A tryptophan on a β-strand, beside a helix bearing both polar and nonpolar side chains, marks the site on the GYD domain-containing protein against which a nanobody was varied.

Target sequence: MPTFVMLTRLSPDAVRTPEKLAELEHHAVHRLQKTCGQIEWLHNFALMGPHDYLDIFTAPDLDTAFRVSASMRTLGHASVEVFPAVEWKAFKALVASLD

Starting nanobody: QVKLQQSGGGLVQPGGSLRLSCAASESISNVPGAGWYRQAPGNQRELVATIDDRGNADYADSVKGRFTISRDNAKNTVYLQMNNLEPGDTAVYYCNLFSSEVVLLFRLYWGQGTQVTVSS

Predicted starting complex, target first:
Amino acid sequence: MPTFVMLTRLSPDAVRTPEKLAELEHHAVHRLQKTCGQIEWLHNFALMGPHDYLDIFTAPDLDTAFRVSASMRTLGHASVEVFPAVEWKAFKALVASLD
Amino acid sequence: QVKLQQSGGGLVQPGGSLRLSCAASESISNVPGAGWYRQAPGNQRELVATIDDRGNADYADSVKGRFTISRDNAKNTVYLQMNNLEPGDTAVYYCNLFSSEVVLLFRLYWGQGTQVTVSS
Repeated sequence: MPTFVMLTRLSPDAVRTPEKLAELEHHAVHRLQKTCGQIEWLHNFALMGPHDYLDIFTAPDLDTAFRVSASMRTLGHASVEVFPAVEWKAFKALVASLD
Repeated sequence: QVKLQQSGGGLVQPGGSLRLSCAASESISNVPGAGWYRQAPGNQRELVATIDDRGNADYADSVKGRFTISRDNAKNTVYLQMNNLEPGDTAVYYCNLFSSEVVLLFRLYWGQGTQVTVSS
């Protein structure tokens, strides 16, 4: 299955309000549960940079990856960027095949 | 590191009942979501039922009225009561938990799977 990298940045408002955070998590879980049977989370990291989280997951197709992104983005308290990715070994093999 | 241990599957006749259990190694009291999924050979894993930390349950149309999801926080266990089973319910059933210790940083844990076979 294709690999995706997801970067999440929370709005300052979401971090400052505990009750709002609980409701945000409830909505996110509800949406992701409809999709999560088709995905596998490989890694979940907290970051020290301009983004708050890095999540690495696999999904069978682009539609599923879009559903993950949309589930988070439409909550209004986070920005989410999703990138298709390949493991380094697979990338090297691809490059070797270009010539 | 939450570990999930499933039990309760097996072979049953059409119209029969089974209760699946999914015991967690840690407290589930604050886990915002739990669910049951199933996978028949050659198919993708499909959602069967979900339950949130408020006790609200939701079901796939194909099982509504026959299956009931519940959670017992004192026993750290999620259940799926399956009634009036049909051959089409034959699959490997997986439980999962959405664990969250930090806002929107979810860890998805899966049980090992339990075979349910409904022989016609």

All structures and binding effects were predicted, and experiments might show otherwise. Numbering is sequential along each chain, not by an antibody scheme, and residues belong to the nanobody unless assigned to the target. Each mutant was built on the incumbent, the best design up to that point.

## Mutant 1

The substitutions L104R+L105Y+F106I+R107G loosened the predicted hold on the target. In the starting CDR3, L104 had rested against target L10, Y53 and M72, and F106 against the helix at target E25, A28, V29 and L32. A charge at 104 may have suited those largely nonpolar neighbours poorly, but the mutant could not be placed reliably and no substitution was isolated.

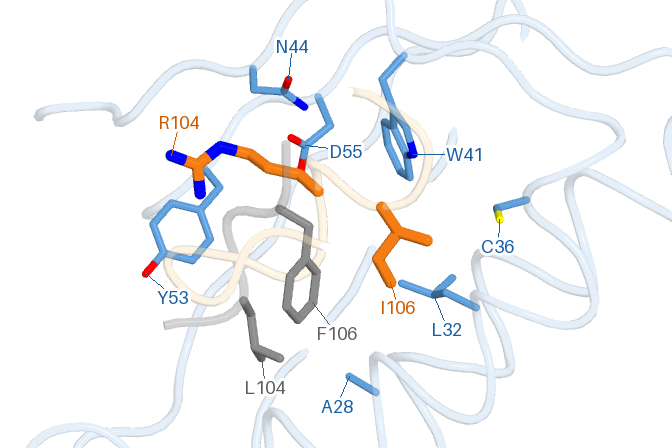
L104R and F106I overlaid on the earlier pose, with old side chains gray, new ones orange and target residues, including L32, W41 and Y53, blue. Dashes in these pictures mark polar contacts in a single prediction; the text counts only contacts that most of the models share.

## Mutant 2

For D52N+D58L+L104I+L105I, the computed consequence was far worse binding. D52 in CDR2 had hydrogen-bonded to target H26, and both CDR3 leucines had touched target Y53. Isoleucine branches closer to the backbone and might have distorted the loop, although no dependable complex emerged to show this.

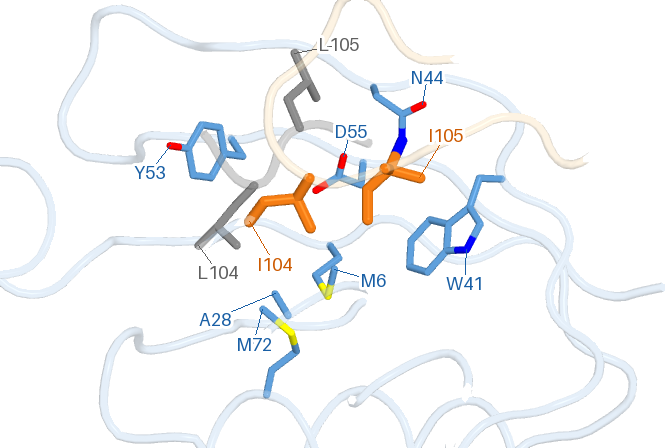
L104I and L105I near target N44, Y53 and M72.

## Mutant 3

V102A+V103P amounted to a predicted improvement and was carried forward. A102 still touched target Y53, while P103 kept the backbone hydrogen bond to that residue and the contact with target L21, but left target L10. The contacts did not explain the gain; proline may have stiffened the loop favorably.

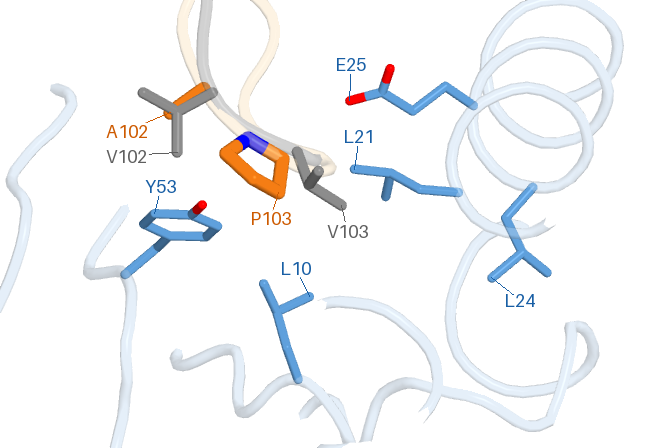
V102A and V103P beside target L10, L21 and Y53.

## Mutant 4

When L104Y was introduced into the incumbent, modelled binding held steady. Tyrosine retained the leucine's contacts and also reached target L21, A28 and A78. The pocket apparently had room for a ring without rewarding it, and leucine stayed.

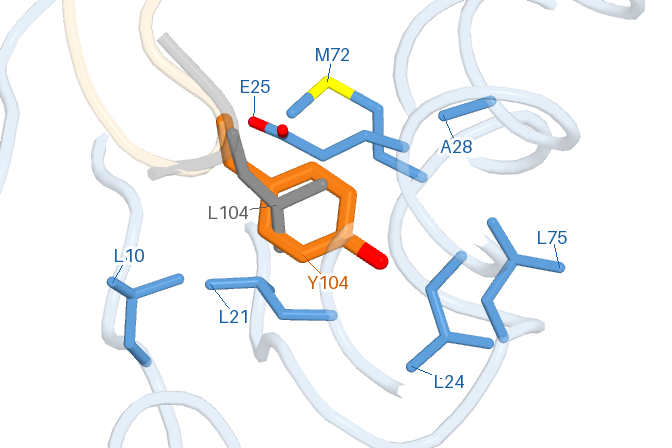
L104Y among target L10, L21, L24 and M72.

## Mutant 5

G35Q rendered the nanobody a weaker predicted binder. This CDR1 glycine had only grazed target Q33, and the mutant's placement was uncertain. A position that lacked a side chain may have had no space for glutamine.

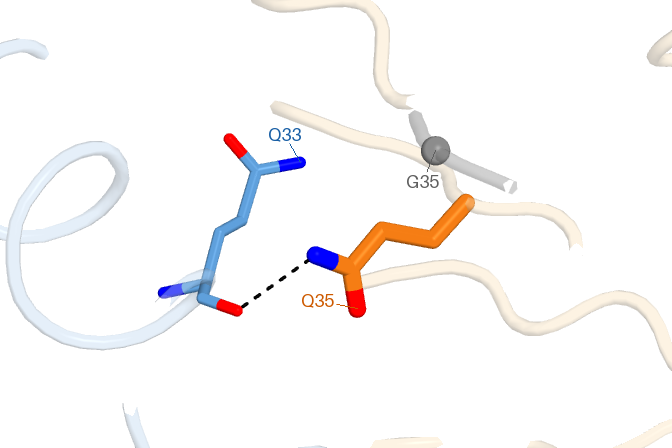
G35Q next to target Q33.

## Mutant 6

With G33V+S100Y+A102L+F106L, the computed grip became far looser. S100 had hydrogen-bonded to target E25, and F106 had covered the adjoining helix surface. Enlarging three residues while shrinking a fourth plausibly spoiled the fit, but no trustworthy structure was available to apportion blame.

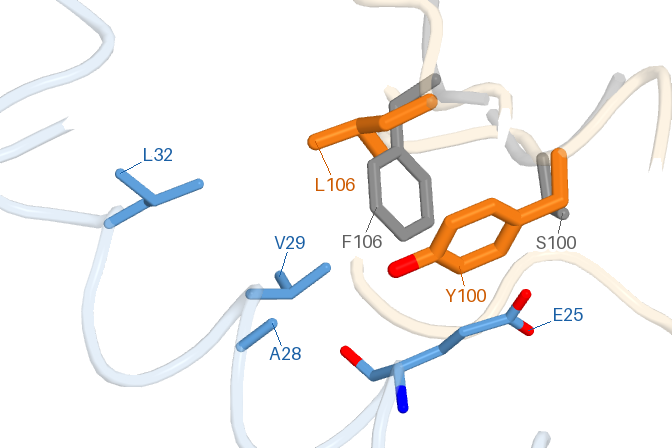
S100Y and F106L facing target E25, A28, V29 and L32.

## Mutant 7

The consequence of F106Y was worse predicted binding. The ring exchanged target E25 for target M72, and L104 also lost its packing against target E25. The added hydroxyl may have been awkward to accommodate on this mostly nonpolar patch.

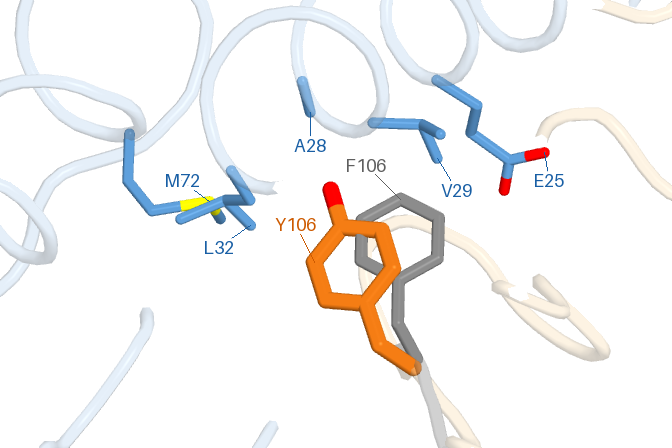
F106Y among target E25, V29, L32 and M72.

## Mutant 8

A102V+L105Y+F106E+L108Y was a large setback in the predictions, with no credible bound arrangement. F106 had lain against target A28, V29 and L32, and L108 against target C36 and W41. Burying glutamate in that hydrophobic region was a likely cost, though inseparable from the other substitutions.

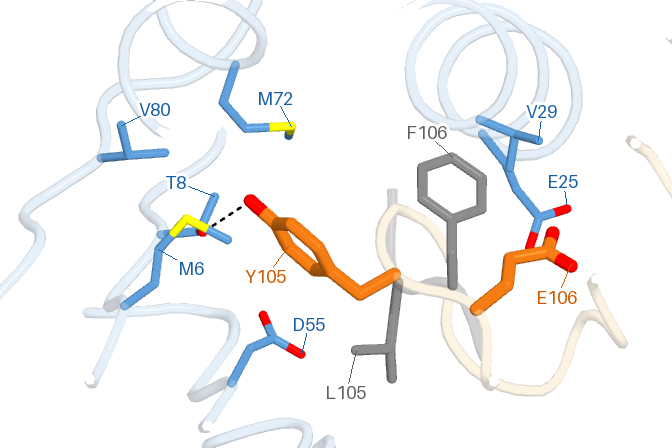
L105Y and F106E near target E25, V29, D55 and M72.

## Mutant 9

When F98V entered the incumbent, expected binding stayed level. The smaller CDR3 side chain kept target V29 and Q33 but no longer reached target L32 and C36, suggesting those contacts were dispensable here. Phenylalanine was retained.

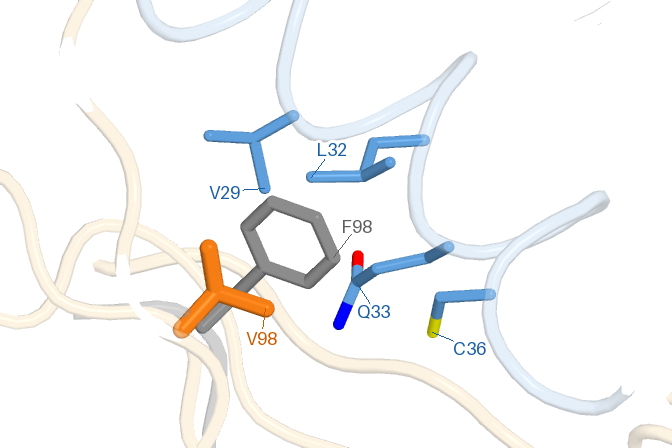
F98V opposite target V29, L32, Q33 and C36.

## Mutant 10

L105Q made the nanobody a stronger predicted binder and was adopted. Leucine had contacted only target Y53; glutamine preserved that contact and hydrogen-bonded to target D55. The F106 backbone also gained hydrogen bonds to target W41 and N44. An amide can donate to a carboxylate, which probably helped seat the loop along the strands.

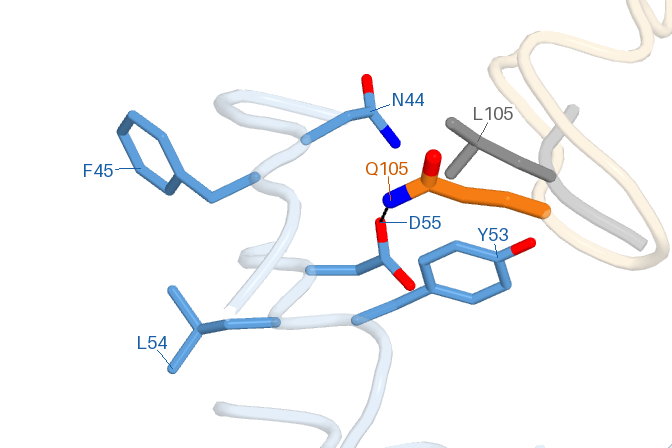
L105Q beside target N44, Y53 and D55.

## Mutant 11

The substitution R107P left the modelled hold neither tighter nor looser and was not kept. Proline still touched target N44 but gave up the arginine's packing and hydrogen bond with target W41. Other hydrogen bonds disappeared too, perhaps offset by loop rigidity or a new bond from D53 to target H26.

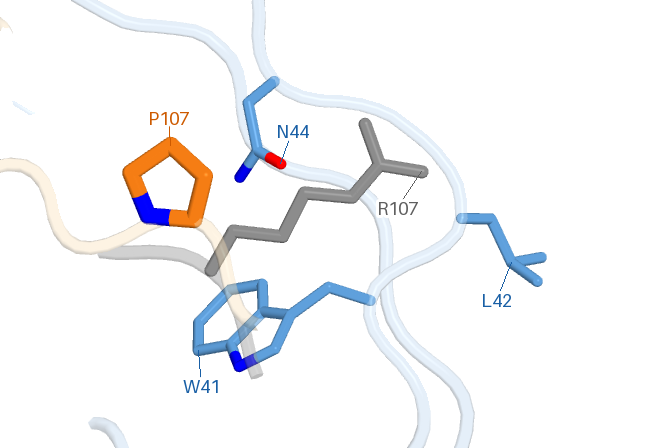
R107P near target W41, L42 and N44.

## Mutant 12

For P32L, the result was better computed binding and a new incumbent. Proline in CDR1 had touched target V29, whereas the longer leucine extended to target E25 as well, one helical turn away. That broader coverage may explain the gain. Meanwhile, the hydrogen bond to target H26 passed from D52 to D53.

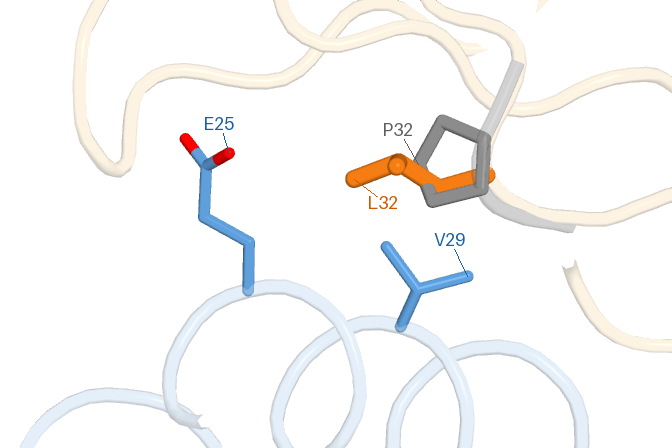
P32L against target E25 and V29.

## Mutant 13

E101L proved a predicted improvement and was carried forward. Glutamate had scarcely reached target N44, while leucine settled against it. Removing a negative charge may also have helped at a site containing the acidic target residues E25 and D55.

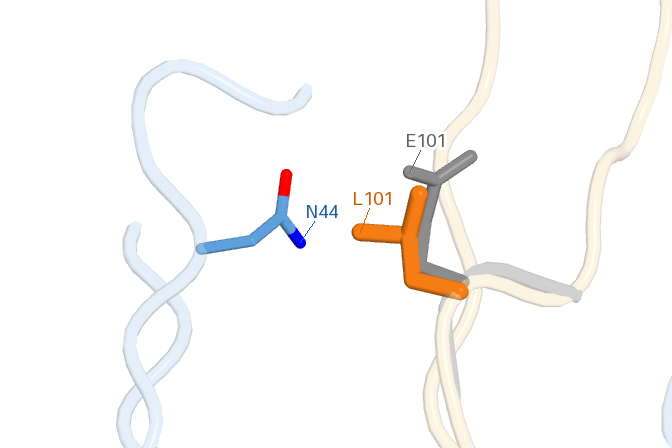
E101L alongside target N44.

## Mutant 14

On introduction of L32V, modelled binding was about unchanged, and leucine remained. Valine kept target V29 but lost target E25, while framework R45 and L47 gained contacts with target G37 and K34, respectively. Reaching target E25 was therefore probably not the whole explanation for leucine's advantage over proline.

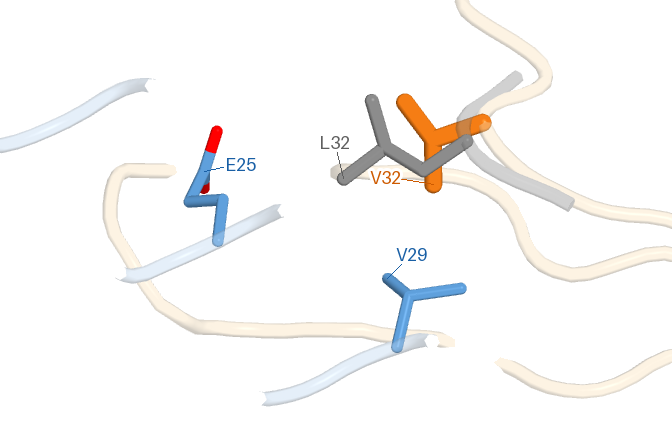
L32V by target E25 and V29.

## Mutant 15

F98M rendered the nanobody neither more nor less potent in predicted binding and was not adopted. Methionine held target V29 and L32 but released target Q33 and C36. As with valine, a nonaromatic hydrophobic residue seemed sufficient.

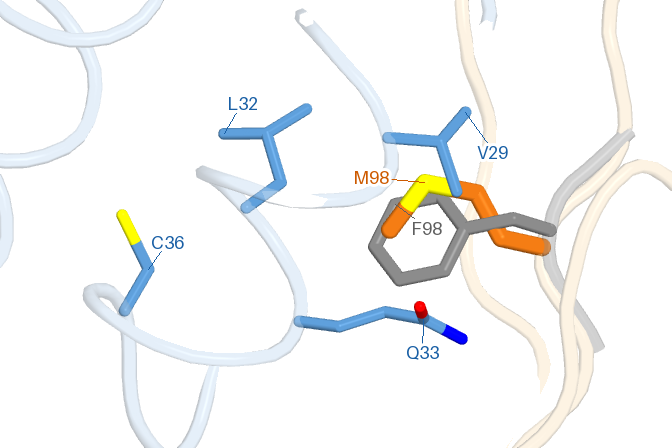
F98M facing target V29, L32, Q33 and C36.

## Mutant 16

The substitutions A34M+F98W+F106L+L108S tightened the predicted hold and were kept. W98 left target C36 but reached target I39 and W41, both formerly contacted by L108, while S108 hydrogen-bonded to target W41. L106 retained only target E25 and M72, losing its backbone hydrogen bonds, and M34 preserved the backbone bond to target Q33. Smaller residues at 106 and 108 may have made room for tryptophan, but no substitution could be credited alone.

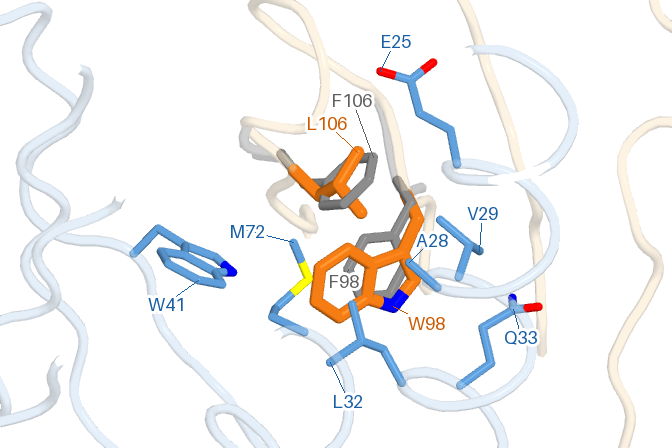
F98W and F106L among target E25, V29, L32, W41 and M72.

## Overall design and target preferences

Mutant 16 was the best design, with predicted binding far better than the start's and a confidently modelled interface. It carried P32L+A34M+F98W+E101L+V102A+V103P+L105Q+F106L+L108S.

Final nanobody: QVKLQQSGGGLVQPGGSLRLSCAASESISNVLGMGWYRQAPGNQRELVATIDDRGNADYADSVKGRFTISRDNAKNTVYLQMNNLEPGDTAVYYCNLWSSLAPLQLRSYWGQGTQVTVSS

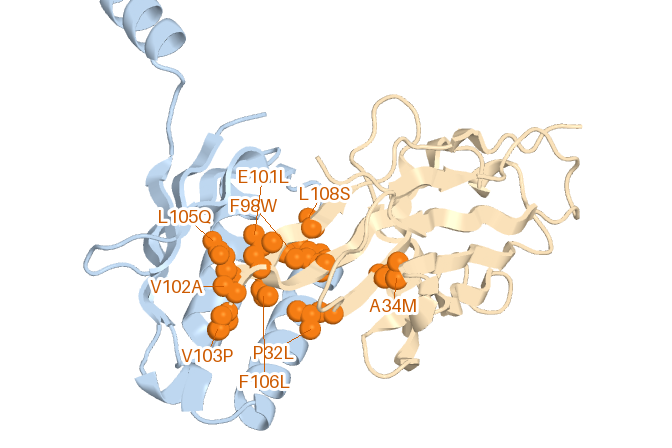
The final complex, with the target pale blue, the nanobody pale orange and side chains differing from the start as orange spheres.

The predictions favored an interface carried mainly by CDR3. Position 98 accepted varied hydrophobic residues against target V29, with tryptophan in the best combination alongside L106 and S108. The A102 and P103 pair suited target Y53, and leucine or tyrosine at 104 fitted between target L10, L24 and M72. Glutamine at 105, bonding to target D55, was preferred to leucine, whereas leucine was preferred to glutamate at 101. In CDR1, leucine or valine at 32 covered target V29, while CDR2 supplied polar contacts to target E23, H26 and K34.

The predictions disfavored glutamine at 35 and tyrosine at 106. Charges at 104 or 106 and isoleucines at 104 and 105 also accompanied losses, though only in combined mutants. F106L appeared in both a large setback and the best design, so its value probably depended on the surrounding side chains.